Variants of a minibinder against a cyanobacterial PIN domain-containing protein

The target is a PIN domain-containing protein from Cyanophyceae.

Target sequence: MIVFIDSGVLGLLTNPYKMDAAKDCEEWLYALLARGVYICSSQLCDYEIRRSLILISQNKPKSSSIQNLDELQEIISFLPIDWELLKEASTLWASARSQGIPTADNKSLDIDIIICSHWQKLKEEFPGRYIVIATTNVKHLSRFAEAKNWVDIQF

Starting binder sequence: MPIFDFSEEDRELLMRIYSQMKRGGLGSRSRRRPFIKVYRRLLRRFFARNPDRFDLFDDFFRR

The predicted pose of the binder on its target:
Amino acid sequence: MIVFIDSGVLGLLTNPYKMDAAKDCEEWLYALLARGVYICSSQLCDYEIRRSLILISQNKPKSSSIQNLDELQEIISFLPIDWELLKEASTLWASARSQGIPTADNKSLDIDIIICSHWQKLKEEFPGRYIVIATTNVKHLSRFAEAKNWVDIQF
Amino acid sequence: MPIFDFSEEDRELLMRIYSQMKRGGLGSRSRRRPFIKVYRRLLRRFFARNPDRFDLFDDFFRR
């Protein structure tokens, strides 16, 4: 099993106040790691979370949330953004637009499409493996990838 | 099927450390470090035995 975690799940994992969902999400991650599940994300997801954490910290050098994000690089593979990925994402974006997905509501459409492109590349690299996007909101991801709320993913 | 087919002994080690993390409370970097250290050691062993998969797992797993 391969689990790709999105920015929403990363947000939970970087929260230094491990209560309720953030606590459960960290327990979920470490249980999967102990069982040898490949956990990945994207450098784009890191960028999205990191820019918000930097803004909130007002450039304080020792933000606990930023330190937690950096620590995740030791156990999560952050997949690179390359030209091949973006070409596939461009095809998916055009498909989404021709299906009538509103452009006015698509502030996150590019990110969701690129995440689906990562999923399709993982499917090509690991044929016959179950690959799922772990998210806090499944919404449009299911059109182009296997996506579930992270609470529904167990091994 | 897991991607990292750790030995049963190594999985048991990780599960023991994970259980100790849970009892001590998750959310502290110091409590996560023992797990991360062992986990990365097991990954390095996996890549040493499976060098043909290196390109799929990037530089972060290289060493």

All structures and binding outcomes here are computed predictions, and none has been measured in an assay.

P2Y+Y39Q+F57V seems, in the prediction, to hurt binding badly relative to the starting design. In the binder's N-terminal loop, Tyr2 lacks the backbone hydrogen bond that Pro2 makes to target Arg129. Gln39 in helix 2 loses target Ile75, and Val57 in helix 3 only grazes target Tyr38 and Phe126. Removing these aromatic rings probably thins the hydrophobic packing. The start remains the template, the best design so far, on which the next variant is built.

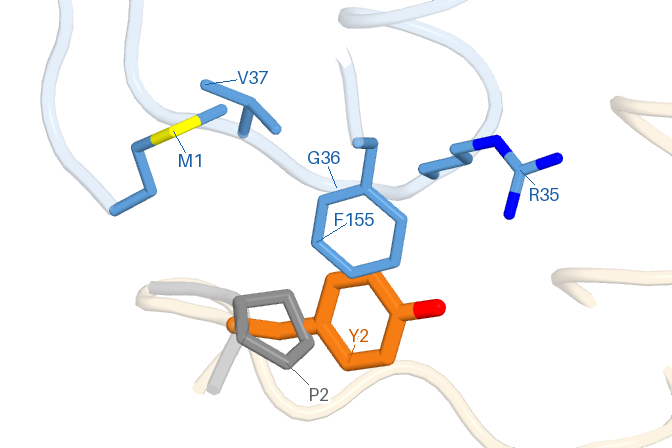
P2Y near target Arg35, Gly36 and Phe155, with the old side chain gray, the new one orange and target residues blue. Here and below, any dashes link polar atoms that lie close in one sampled model; the text counts only contacts that most of the models share.

For Y18L+D55R+D59I, the predicted outcome is a gain of affinity. Leu18 in helix 1 gives up the tyrosine's hydrogen bond to the backbone of target Glu27 but still packs against Tyr30 and Ala31. In helix 3, neither aspartate has a steady contact, whereas Arg55 forms a salt bridge with target Glu125 and Ile59 rests on target Ser77. Removing acids near a glutamate may also help. All three swaps enter the template.

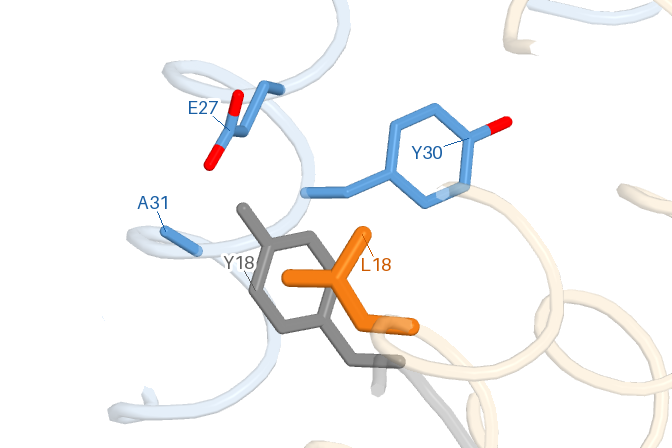
Y18L beside target Glu27, Tyr30 and Ala31.

G27N+R33W+I59P is predicted to destabilize the complex. In the loop before helix 2, Asn27 meets target Lys18 and loses the glycine's backbone hydrogen bond to Glu26. Trp33 in helix 2 cannot replace the arginine's salt bridges to target Glu71 and Glu74. Pro59 hardly reaches target Ser77 and may distort helix 3. The template is kept.

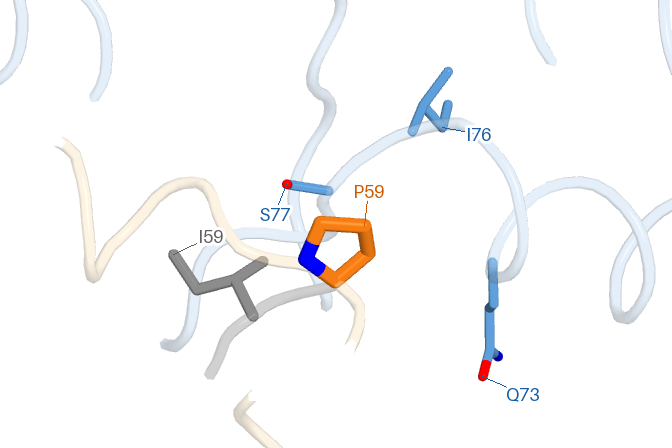
I59P near target Gln73, Ile76 and Ser77, with the old binder laid onto the new pose.

Predicted affinity after I3F+K22I+F60L stands above that of the template. Phe3 keeps the isoleucine's contacts with target Ile2, Gly36, Tyr38 and Arg129, and its ring also reaches Phe126. Ile22 in helix 1 packs against target Glu27 without the lysine's salt bridge, while Leu60 in helix 3 retains target Ile76 and Ser77 but loses Tyr38 and Ile75. The added aromatic contact is a plausible, though not isolated, cause. This variant becomes the template.

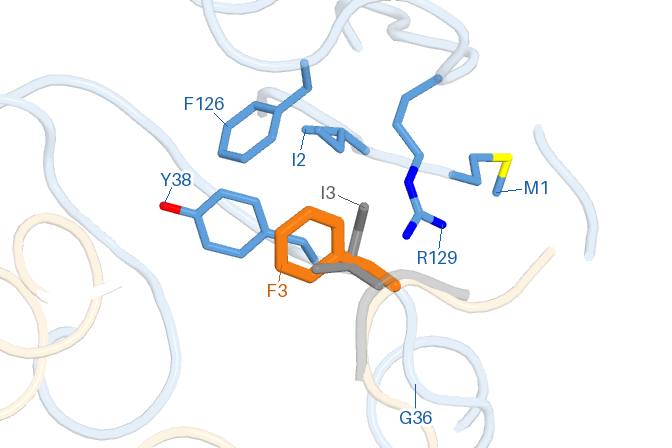
I3F among target Ile2, Gly36, Tyr38, Phe126 and Arg129.

F3L+F35V+R40N appears to hurt modelled binding severely and is dropped. Leu3 loses target Ile2 and Phe126. In helix 2, Val35 keeps only Tyr30 of the target patch formed by Tyr30, Leu33 and Ala34, and Asn40 lacks the arginine's hydrogen bond to the backbone of target Glu74. The shorter side chains probably leave gaps.

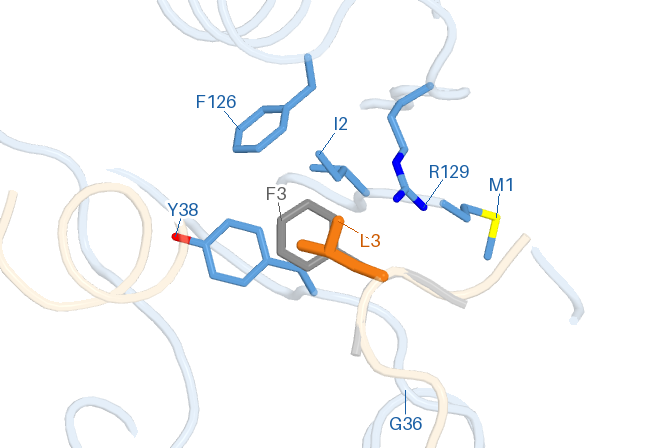
F3L near target Ile2, Tyr38, Phe126 and Arg129.

G27E+F35Y+R63K brings a predicted loss of affinity and is not kept. Glu27 in the binder loses the backbone hydrogen bond to target Glu26, and C-terminal Lys63 loses a faint contact with target Gln73. Tyr35 gains hydrogen bonds to the backbone of target Tyr30 and Ala34, but these either bring little in a hydrophobic patch or are outweighed by the other swaps.

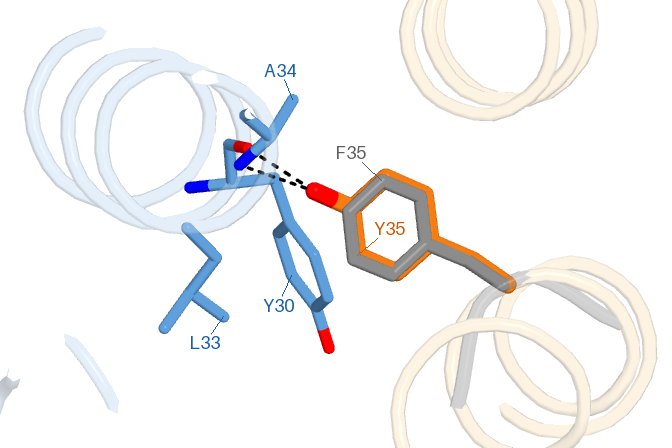
F35Y against target Tyr30, Leu33 and Ala34.

M15F+L56V+R63Q leaves the computed stability of the complex about unchanged. Phe15 in helix 1 extends the methionine's contact with target Ala34 to Ala31 and Arg35. Val56 in helix 3 packs against target Tyr38 and Phe126, as the leucine does. Gln63 adds hydrogen bonds to the backbone of target Gln73, Ile76 and Phe78. The contacts do not explain the absence of a gain, and the template stays.

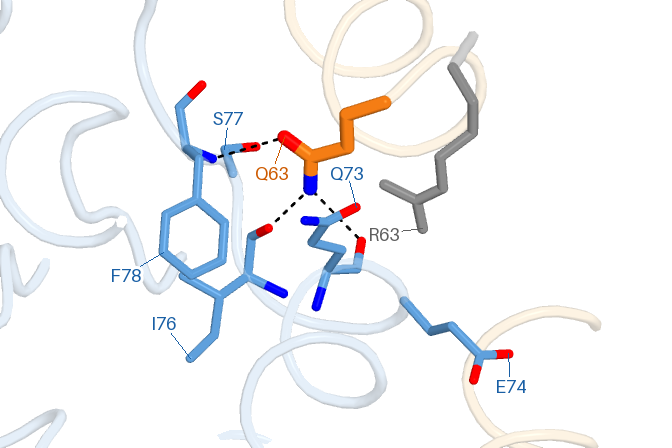
R63Q near target Gln73, Ile76 and Phe78.

Expected affinity after M15W+R32H+Y39L falls below that of the template, which is retained. Trp15 touches the same target residues as Phe15, and Leu39 keeps the tyrosine's partners, target Leu33 and Ile75. In helix 2, His32 replaces the arginine's salt bridges to target Glu26 and Glu71 with hydrogen bonds and no longer reaches Asn68. A mostly neutral histidine probably suits this acidic site less well.

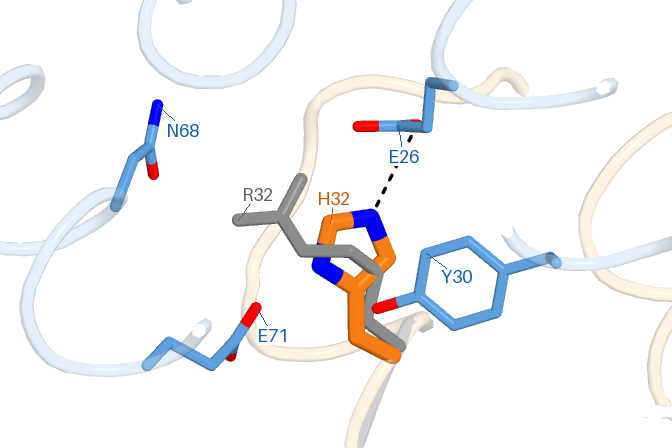
R32H among target Glu26, Tyr30, Asn68 and Glu71.

M1W+R29H+R32H seems to do great harm to predicted binding and is discarded. No reliable pose emerges, so only the template's contacts can be read. There, binder Met1 pairs its backbone with target Met1, Arg29 in helix 2 hydrogen-bonds to target Gln67, and Arg32 bridges target Glu26 and Glu71. Losing both arginines may weaken attraction to this acidic face.

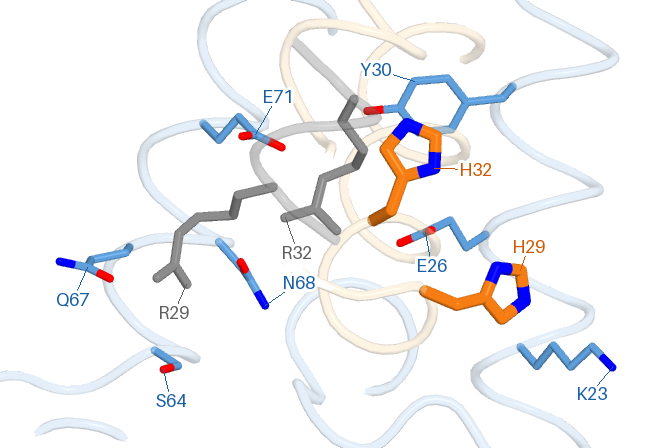
R32H and R29H near target Glu26, Gln67 and Glu71, with the variant laid onto the earlier design's pose.

For P2R+R32L+R63H, the prediction is a large loss of affinity, and the variant is set aside. Its placement on the target is uncertain. Arg2 replaces a rigid proline that fits against target Gly36 and Phe155, and His63 alters a marginal contact. Leu32 offers no charge to target Glu26 and Glu71, a likely cost.

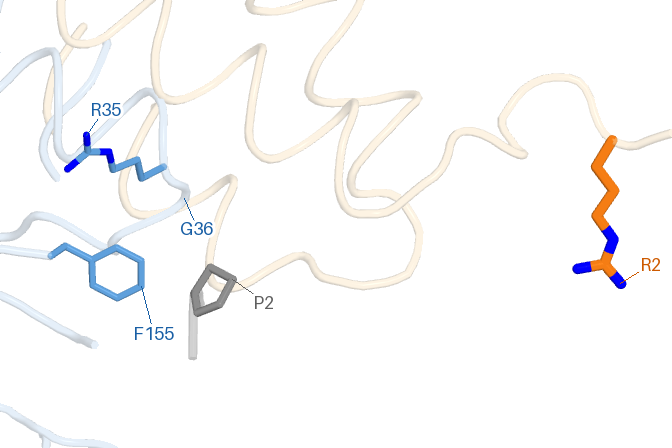
P2R near target Arg35, Gly36 and Phe155, with the variant laid onto the earlier design's pose.

L18Q+Y39F+L56F strongly destabilizes the modelled complex and is not adopted. Gln18 still meets target Tyr30 and Ala31, but brings a polar amide to a nonpolar surface. Phe39 shifts from target Ile75 toward Tyr30 and Ala34. Phe56 loses target Tyr38 and Phe126, and binder Ile59 and Leu60 lose target Ser77, suggesting that helix 3 no longer seats properly.

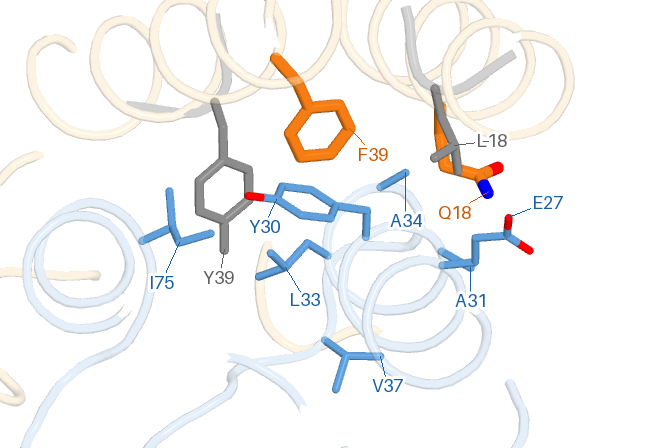
L18Q and Y39F near target Tyr30, Ala31, Leu33, Ala34 and Ile75.

Computed affinity after P2L+F35D+R63K stands far below that of the template, so the swaps are dropped. The complex has no dependable pose. Leu2 removes the proline's constraint on the N-terminal loop, and Lys63 changes a residue with little contact. Asp35 would put a charge where phenylalanine covers target Tyr30, Leu33 and Ala34, which is probably the most damaging change.

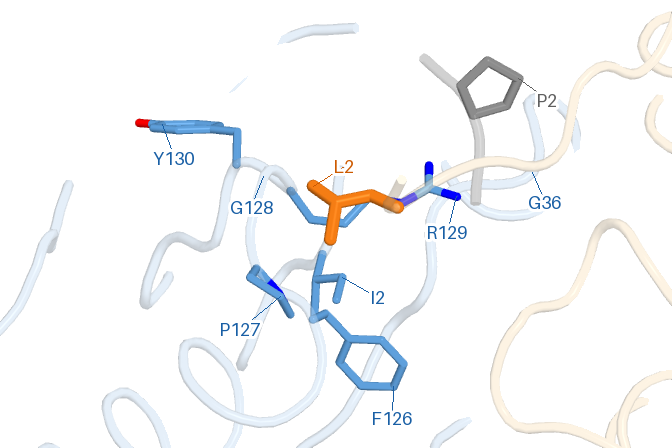
P2L near target Gly36, Phe126 and Arg129, with the variant laid onto the earlier design's pose.

M21A+I36L+R63L seems to hurt binding greatly in the model and is not carried forward. Ala21 in helix 1 loses the methionine's contact with target Tyr30, and Leu63 has no steady partner. In helix 2, Leu36 keeps target Ile75 but trades Glu71 and Glu74 for Tyr30, while binder Arg33 loses its salt bridge to target Glu74. Side-chain shape may matter here as well as hydrophobicity.

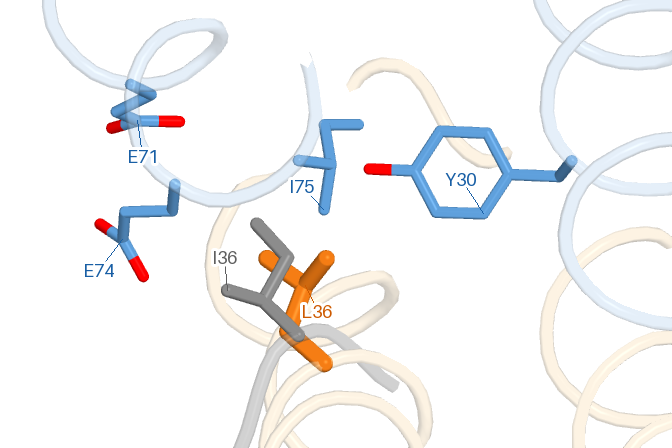
I36L among target Tyr30, Glu71, Glu74 and Ile75.

The predicted result of F3V+L26Q+I59V is a loss of affinity, and the template is unchanged. Val3, like the other aliphatic residues at this position, misses target Phe126. In the loop after helix 1, Gln26 leaves target Lys23, Glu26 and Glu27 for Lys18, and binder Gly27 loses its backbone hydrogen bond. Val59 still packs against target Ser77, so the first two swaps are likelier causes.

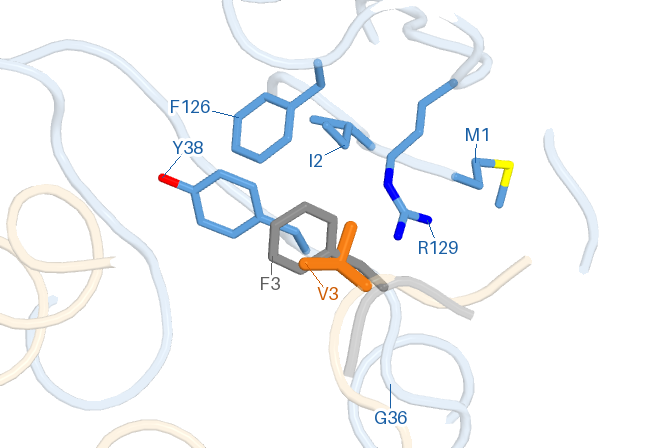
F3V near target Ile2, Tyr38, Phe126 and Arg129.

F6M+L18S+M21N is expected to destabilize the complex sharply and is discarded. Met6 in the N-terminal loop only brushes target Gly36, where the phenylalanine packs. Ser18 loses target Ala31 and scarcely reaches Tyr30, and Asn21 loses Tyr30 altogether. Small polar residues apparently cannot supply the nonpolar cover that helix 1 gives this surface.

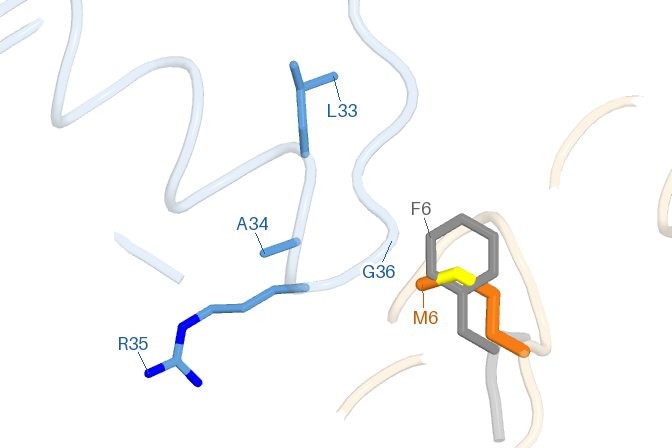
F6M near target Leu33, Ala34, Arg35 and Gly36.

Predicted affinity after R33F+Y39Q+I59K lies far below that of the template, which is kept. With no trustworthy pose, the reasons are tentative. Phe33 removes the charge that pairs with target Glu71 and Glu74, Gln39 takes the ring away from target Leu33 and Ile75, and Lys59 puts a charge where isoleucine rests on target Ser77.

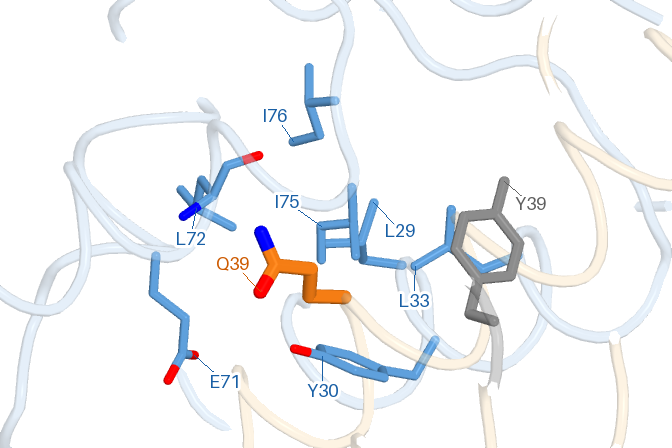
Y39Q near target Leu33 and Ile75, with the variant laid onto the earlier design's pose.

R11L+L26F+I59D appears to hurt computed binding badly and is not kept. The binder again lacks a well-defined position. Arg11 in helix 1 only skims target Ala34, so the contacts say little about Leu11. Phe26 may be too bulky for the leucine's place against target Lys23, Glu26 and Glu27, and Asp59 restores a residue that has no steady contact in the starting design.

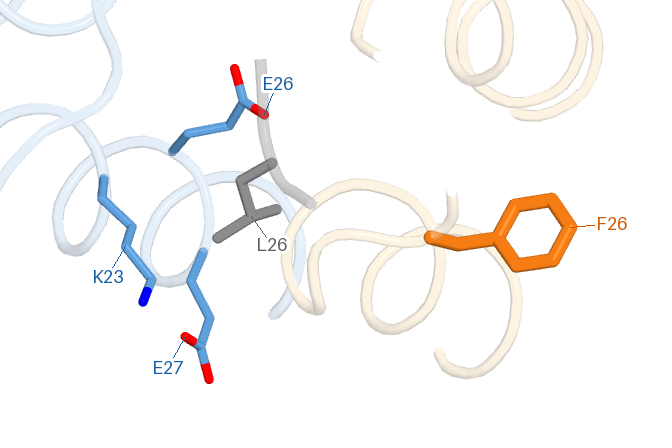
L26F near target Lys23, Glu26 and Glu27, with the variant laid onto the earlier design's pose.

The best design is the template carrying Y18L+D55R+D59I and I3F+K22I+F60L. It is predicted to bind far better than the start, with a confidently modelled interface.

Final binder sequence: MPFFDFSEEDRELLMRILSQMIRGGLGSRSRRRPFIKVYRRLLRRFFARNPDRFRLFDILFRR

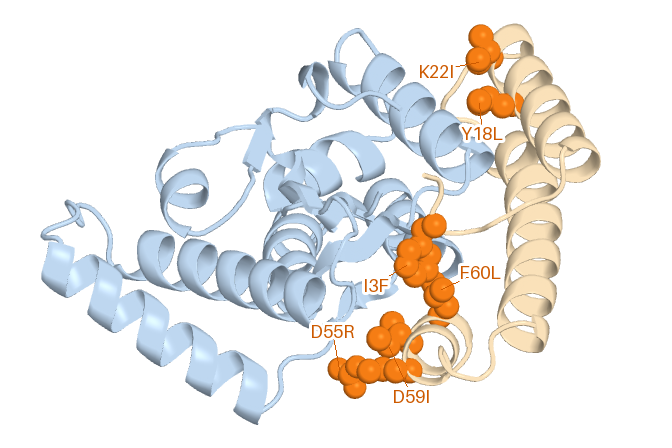
The final complex, with the target pale blue, the binder pale orange and side chains that differ from the start as orange spheres.

Because every variant combines swaps, preferences at single positions are inferences. The predictions favor an N-terminal loop that keeps Pro2 and pairs its backbone with target Met1 and Gly36, with an aromatic Phe3 reaching target Phe126. They favor nonpolar binder residues Leu18, Met21 and Phe35 over the target's Tyr30 to Ala34 surface, with Ile36 and Tyr39 against target Ile75. Binder Arg32 and Arg33 supply positive charge to target Glu26, Glu71 and Glu74, while Leu26 and Gly27 fit beside target Glu26. In helix 3, aliphatic residues at 56, 59 and 60 suit target Tyr38, Phe126, Ile76 and Ser77. The Arg55 salt bridge is not evident in the final model, and extra contacts from positions 15 and 63 bring no net predicted gain.

The predictions disfavor neutral replacements for binder Arg32 and Arg33, small or polar residues at 18, 21 and 35, replacement of Gly27 or Tyr39, and proline or charge at 59.